Designing an antibody Fv against an SMI1/KNR4 family protein

The target is an SMI1/KNR4 family (SUKH-1) protein from Flavobacteriaceae: MIKYEYLKEFEGNSGITSEKLSFLKLPERLPEDYIELLKQFNGGEGEVGEEYLVLHKADELIEINKDIEIAKFDKNIFVIGSNGGGEFVAIDFRNEKPIYILIPFIFEYDAIIELGSNIDELFERIYTVGFFE

The starting Fv, with heavy (H:) and light (L:) chains each numbered sequentially, is: VH: EVQLQESGPSLVKPSQTLSLTCSVTGDSKSKYHVSWIRKFPGNKLEYMGYINYRGYTAYHPSLKSRISITRDTSKNQYYLQLNSVTTEDTATYYCARKSDFYWGQGTSVTVSS VL: DIVLTQSPATLSVTPGDSVSLSCRASQSVYGYLHWYQQKSHESPRLLIKYASTLASGIPSRFSGSGSGTDFTLSINSVETEDFGMYFCQQGLFAPFTFGGGTKLEIK

Predicted starting complex, target first:
């Protein structure tokens, strides 16, 4: 799972119960490892290495995605957080296997950065090299 | 120990181009988003735009036709260019490192004949 | 554009008083609300990020609360170095916007 040293400065909220999660009607395409992360930490924020990471609470996800209008840009991108610096952290479903990505608040395909194929890779990437390489 | 320092002219004539420099020191990281913000007389703050580490820019829509934000990674410097200025562009201009919300000291610019 | 309305415009207090500053957004910004302090002749300094998270190096007498449209910055037992301007900023909807500020001054 995520190494403890990656989470040292990350303040996660209490995990959401499976019951509460089932009522939220989140997209069924969400990867299981992300769903398990929500059960461990229901969002949170803090430093991961030299970067800042914000992850949204499960009950905010649907409305945030609606309000920022990500589906008008691409219906296969689902925002789960931000880097605190003007980019969202999202899950990209455009291909058969979902990928965690960074995308600017002003949406552009050319500016998308792939971060990893699972939660463990996401945190390791942020911790060891950061969002931008 | 990170420091951001704005520099440039304090007086610019209408219709000219305002050019400002943001110098970043005290940090070995090259992976910054740098934003430009200005504070008008009367304490109104306006977010002008940013440039990310990869060189991508995003601008306030009202400024998009006349703003340019660029950088020189070898000098760790970031540049603001604002074309066709008017007296309404008189403000204190700040650069900021968005991810940690650190602001430079600001530089006062007056646009006047 | 999201309008952030700060109140009061000016708040006069004696050191040792506890105060609350309000920021109201014209639509929900969820938790994407940040608070800055700007003292005379200084640049803005981040106090609170994401509604309630105290920024590094900020004294614990500062706290933030709220979500959605209504946000509060609280200062418990104001000190003389706290006088100055306070701004809120939303960071969810482009273009990002700031409130008009609250001036905290000595009575």

Every structure and outcome here is a computed prediction, and none comes from the laboratory.

Round 1. With H:S99G+L:F93Q in place, the target is predicted to be engaged far worse than by the incumbent, our starting design. H:Ser99 in CDR-H3 only grazes the target's Gly85, while L:Phe93 in CDR-L3 rests on the target's Asp67 and Ile68. Losing that ring may matter, but the variant cannot be placed reliably, so we cannot assign blame.

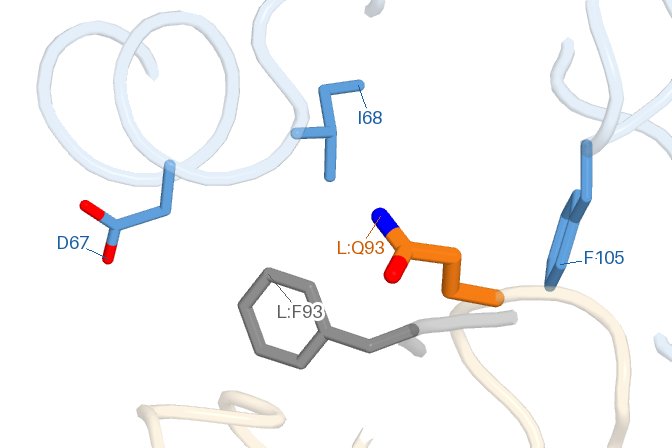
L:F93Q near Asp67, Ile68 and Phe105, overlaid on the earlier pose, with the old side chain gray, the new one orange and target residues blue. In every panel, a dashed line is a polar contact in that particular model; the text follows the consensus of the predictions, so the two can differ.

Round 2. We compare H:Y50F+L:L92F with the incumbent, and the computed outcome is strongly negative for binding. Phenylalanine lacks the hydroxyl through which H:Tyr50 can hydrogen-bond to Glu87, and it is bulkier than L:Leu92, which sits against Ile68 and Phe88. Either could hurt, though again we have no trustworthy pose.

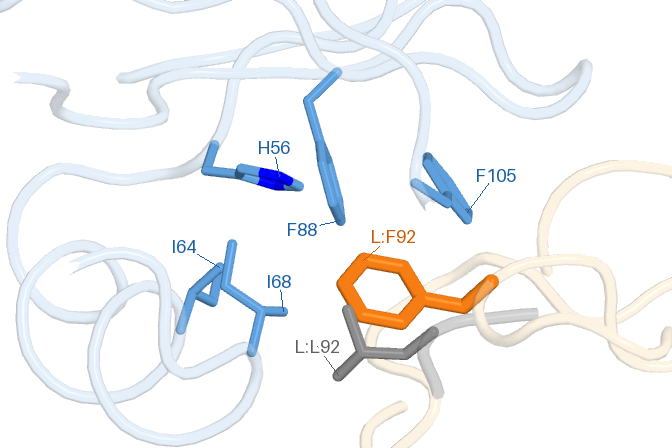
L:L92F amid the target's His56, Ile64, Ile68, Phe88 and Phe105.

Round 3. Our calculations indicate that H:K98R+L:G91L strongly favors complex formation, and it becomes the incumbent. H:Lys98 lies against Gly85, whereas the arginine only brushes that loop and Phe132. L:Gly91 hardly reaches Phe105, but the leucine packs against Gly85. A glycine-rich loop leaves its backbone exposed, and added bulk may fill the space beside it, although the pair shares the credit.

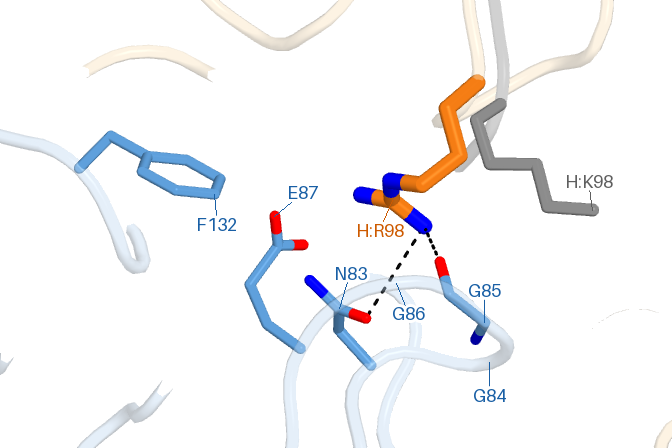
H:K98R beside the target's Asn83 to Glu87 and Phe132.

Round 4. The predicted binding call for H:Y53P is a gain, and we carry it forward. H:Tyr53 in CDR-H2 contacts Ile113 and Phe132 and hydrogen-bonds to the Ala111 backbone. Proline keeps only Phe132, but elsewhere H:Lys31 gains a salt bridge to Glu50 and H:His33 settles against Glu87. Perhaps a compact, rigid residue lets the neighboring loops seat better.

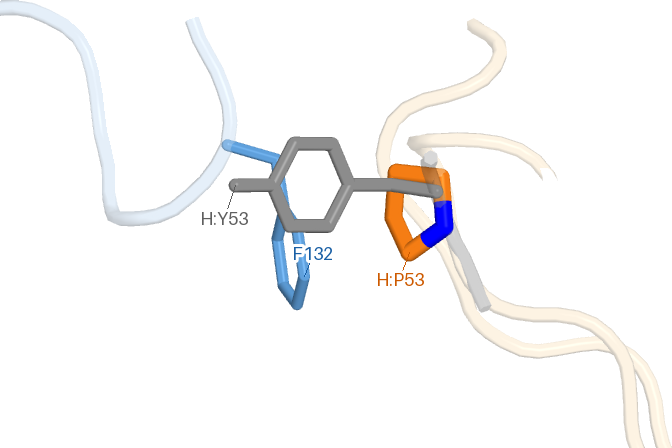
H:Y53P with the target's Phe132, the old binder overlaid on the new pose.

Round 5. With H:Y56F+L:Y50F in place, the modelled binder appears to outbind the incumbent, and both replacements stay. H:Phe56 gives up a hydrogen bond to the Ile106 backbone but still covers Pro104, Glu108 and Ala111. L:Phe50 in CDR-L2 loses one to the Gly84 backbone, keeps its packing on Glu45, Tyr52 and Gly84, and adds Val54. The rings seem to matter more here than their hydroxyls.

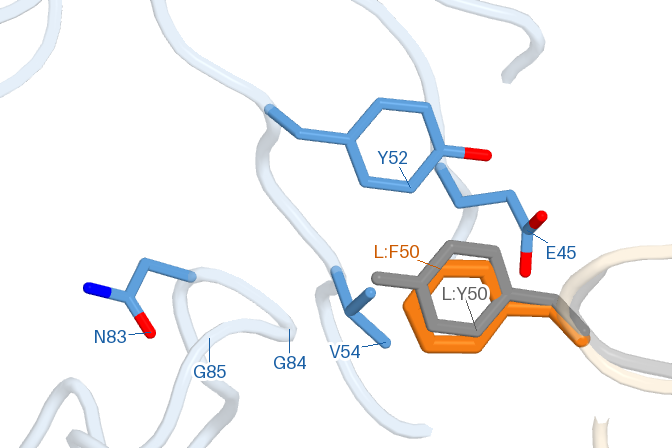
L:Y50F among the target's Glu45, Tyr52, Val54 and Asn83 to Gly85.

Round 6. When introduced into this binder, L:Y30R+L:F93Y is predicted to impair binding severely, so we discard it. L:Tyr30 in CDR-L1 lies along Glu60, Glu63 and Ile64 and hydrogen-bonds to Asp67. Arginine forms a salt bridge with Glu63 and keeps Ile64, but loses the rest. L:Tyr93 retains the old packing and adds a hydrogen bond to Asp67, while L:Leu92 leaves Phe88. The new polar contacts may not repay the lost packing.

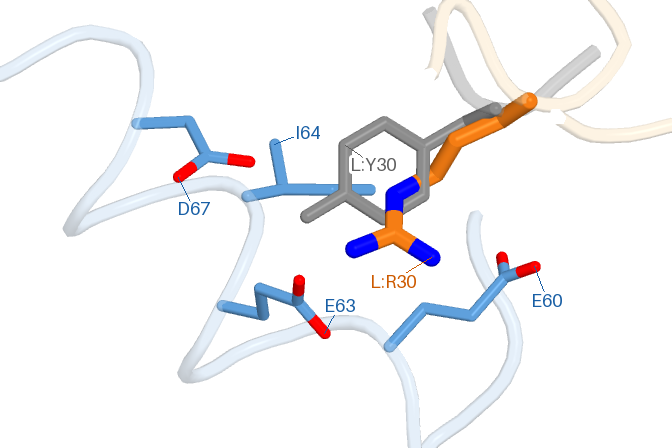
L:Y30R facing the target's Glu60, Glu63, Ile64 and Asp67.

Round 7. With H:F56Y+L:F50K in place, the target is predicted to be engaged less well than by the incumbent. The restored H:Tyr56 touches Pro104 and Ala111 but misses Glu108. L:Lys50 keeps Glu45 and Val54 while losing Tyr52 and Gly84. A flexible chain is plausibly a poor substitute for a flat ring there, though the returning hydroxyl may also contribute.

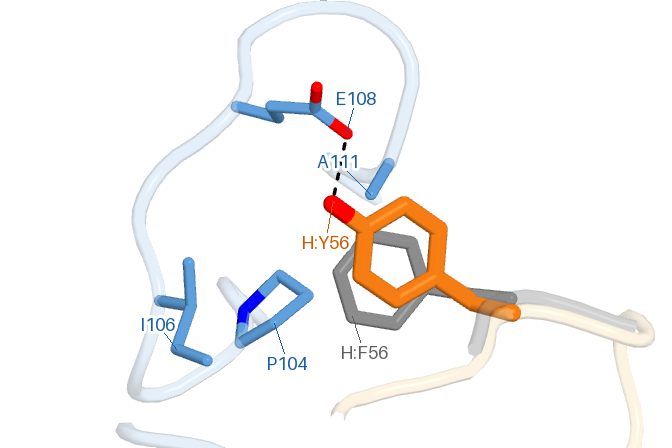
H:F56Y beside the target's Pro104, Ile106, Glu108 and Ala111.

Round 8. Computed against the incumbent, H:P53Y comes out strongly negative for binding. Tyrosine adds Ile113 to the Phe132 contact that proline makes, yet H:Lys31 loses its salt bridge to Glu50 and H:His33 stops packing on Gly85. This mirrors round 4 and suggests that proline helps through its effect on nearby residues.

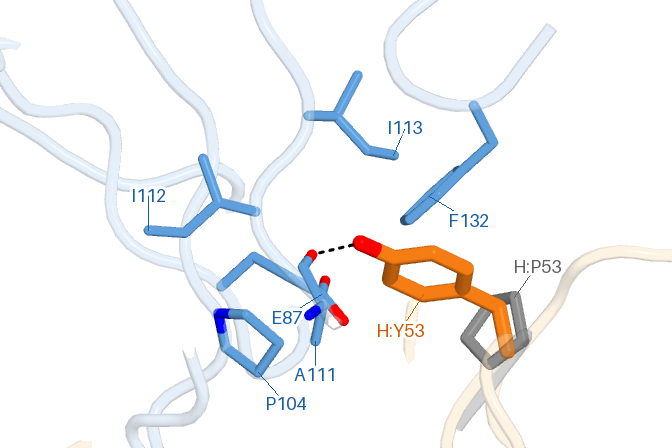
H:P53Y near the target's Glu87, Pro104, Ala111 to Ile113 and Phe132, the old binder overlaid on the new pose.

Round 9. Our calculations indicate that L:F93E strongly disfavors complex formation. Where the ring covers Asp67 and Ile68, glutamate finds no lasting contact, and L:Tyr30 also slips off Glu60. We have removed hydrophobic surface and brought a negative charge toward an acidic helix, and both probably cost us.

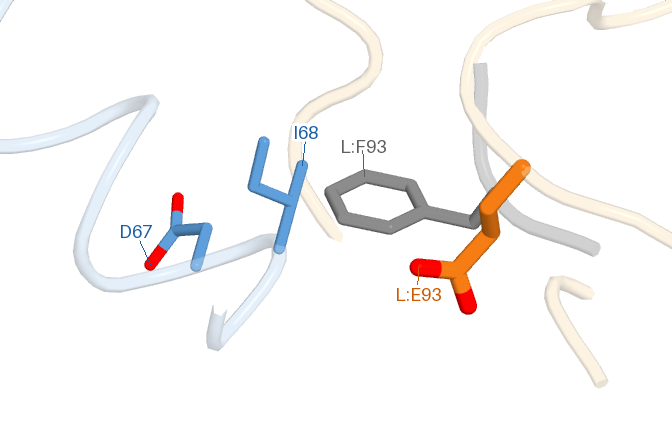
L:F93E opposite the target's Asp67 and Ile68.

Round 10. The predicted binding call for H:R54A+L:Y32K is a loss. H:Arg54 packs on Ile113 and hydrogen-bonds to the Phe132 backbone, though it sits near the like-charged Arg125; alanine merely touches Phe132. L:Tyr32 both packs against and hydrogen-bonds to His56 and Ser82, whereas lysine reaches only Val54. Both sites give up interactions, so either could be responsible.

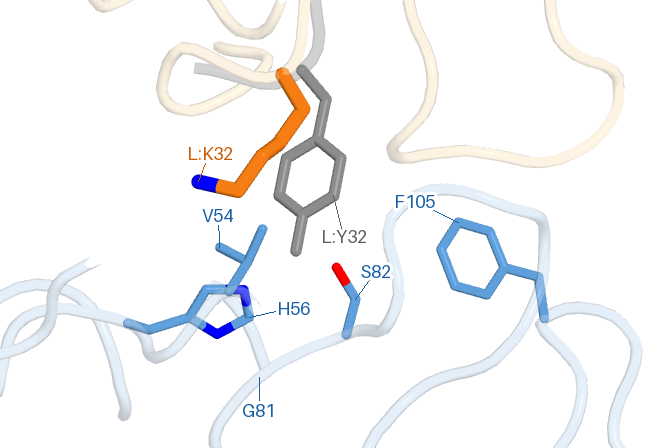
L:Y32K near the target's Val54, His56, Gly81, Ser82 and Phe105.

Round 11. With H:R98K in place, the modelled binder appears to match the incumbent, which we keep. Lysine still packs on Gly85 but lacks the hydrogen bond that arginine now makes to its backbone, so that bond seems dispensable. This hints that L:G91L drives the gain in round 3, although the background has since changed.

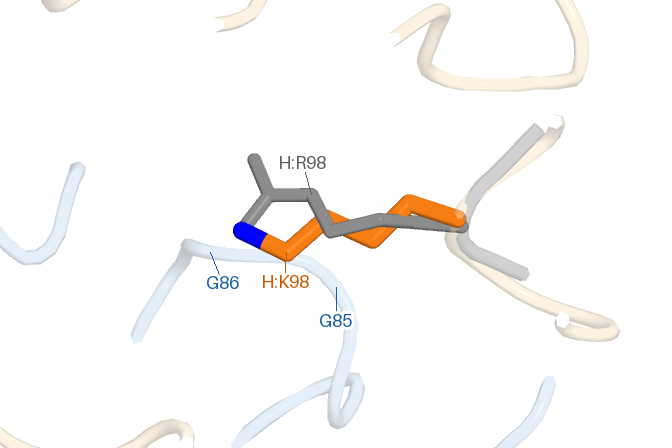
H:R98K next to the target's Gly85 and Gly86.

Round 12. When introduced into this binder, H:Y59D has essentially no predicted effect on binding, and the incumbent stays. H:Tyr59 only skims Ile106, and aspartate makes no persistent contact. The position probably tolerates the charge because it lies at the rim of the interface.

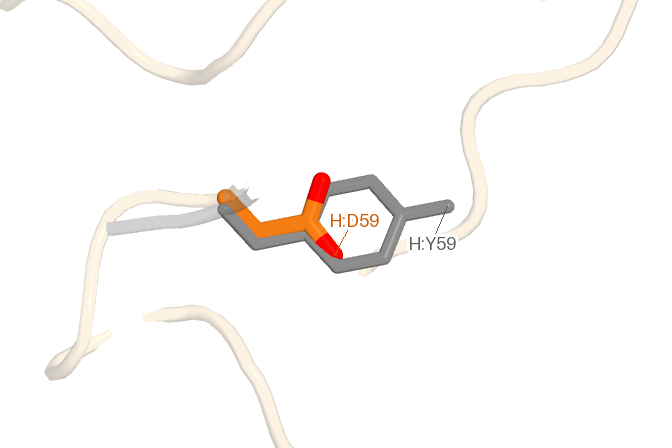
H:Y59D, with no target residue close enough to be drawn.

Round 13. With H:R54F+L:Y30K in place, the target is predicted to be engaged far worse than by the incumbent. H:Phe54 keeps Ile113 but loses the hydrogen bond to Phe132. L:Lys30 forms salt bridges with Glu63 and Asp67 but abandons Glu60 and Ile64, and both H:Lys29 and H:Lys31 lose their salt bridges to Glu50. As in round 6, a cation replacing L:Tyr30 accompanies a large loss, but neither round tests it alone.

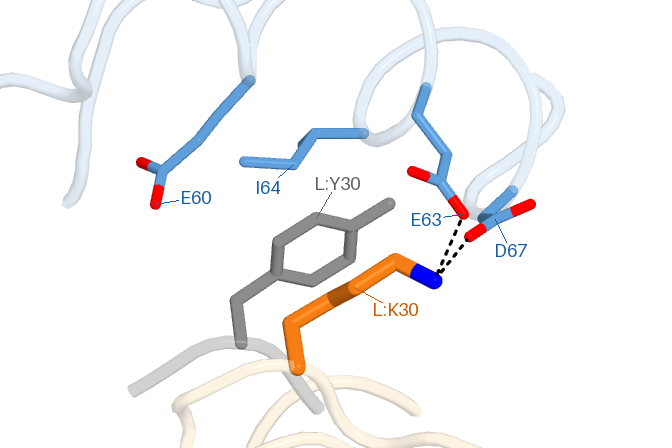
L:Y30K facing the target's Glu60, Glu63, Ile64 and Asp67.

Round 14. We set L:Y32P against the incumbent, and the computed outcome is strongly negative for binding. The packing and hydrogen bonds to His56 and Ser82 all disappear, and L:Ala94 loses Ile106. Proline has neither the reach nor the hydroxyl of tyrosine, and it may also distort CDR-L1.

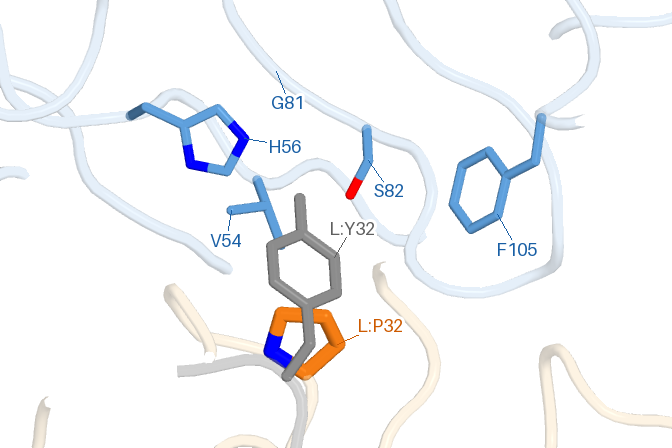
L:Y32P near the target's Val54, His56, Gly81, Ser82 and Phe105.

Round 15. Our calculations indicate that H:R54K is about neutral toward complex formation, so arginine stays. Lysine preserves the Ile113 contact and the hydrogen bond to the Phe132 backbone, and it also packs on Phe132. The close approach to Arg125 disappears without evident benefit. Either long, basic side chain seems to serve.

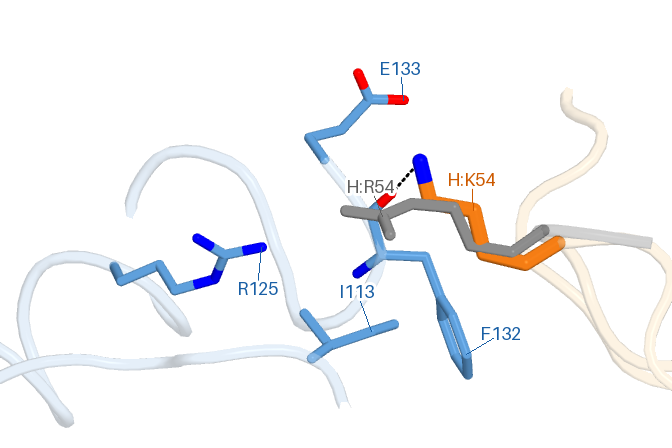
H:R54K among the target's Ile113, Arg125, Phe132 and Glu133.

Round 16. The predicted binding call for L:F93L is a loss. Leucine holds on to Ile68 but not Asp67, and neighboring L:Leu92 loses Phe88. The penalty is milder than with glutamate, suggesting that hydrophobicity helps but the broader ring fits best.

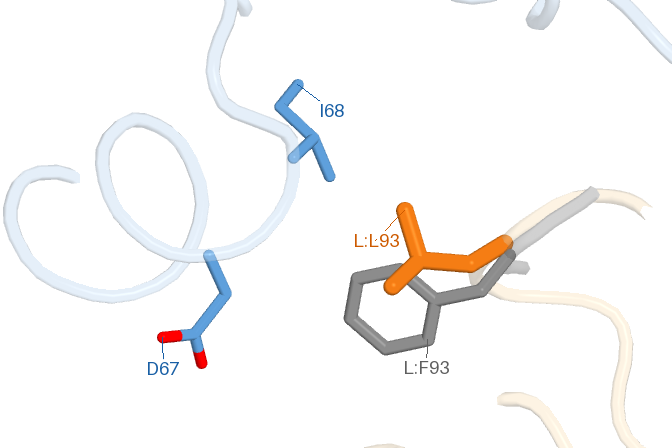
L:F93L opposite the target's Asp67 and Ile68.

Our best design is the incumbent from round 5, carrying H:Y53P+H:Y56F+H:K98R+L:Y50F+L:G91L. It has a confidently modelled interface and is predicted to bind far better than the start.

Its sequence is: VH: EVQLQESGPSLVKPSQTLSLTCSVTGDSKSKYHVSWIRKFPGNKLEYMGYINPRGFTAYHPSLKSRISITRDTSKNQYYLQLNSVTTEDTATYYCARRSDFYWGQGTSVTVSS VL: DIVLTQSPATLSVTPGDSVSLSCRASQSVYGYLHWYQQKSHESPRLLIKFASTLASGIPSRFSGSGSGTDFTLSINSVETEDFGMYFCQQLLFAPFTFGGGTKLEIK

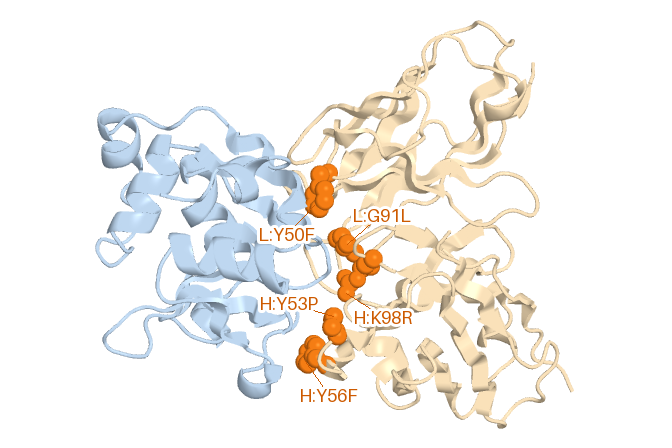
The final complex, with the target pale blue, the binder pale orange and side chains that differ from the start as orange spheres.

So what does this target want? The predictions favor aromatic rings, even along its acidic helix. The clearest cases are L:Phe93 on Asp67 and Ile68, and L:Tyr32 on His56 and Ser82. Paired replacements also support L:Tyr30 along the helix, L:Phe50 over Tyr52 and Val54, and H:Phe56 over Pro104 and Ala111.

Around those rings, the predictions favor a compact proline at H:53 against Phe132, and either arginine or lysine at H:54 and H:98. Leucine at L:91 probably helps, though it makes no steady contact in the final model. H:Lys29 and H:Lys31 supply salt bridges to Glu50, and H:His33 holds the Gly85 to Glu87 segment.

The predictions argue against glutamate or leucine at L:93, proline at L:32 and tyrosine at H:53. More tentatively, they warn against trading an interface ring for lysine or arginine just because the target is acidic.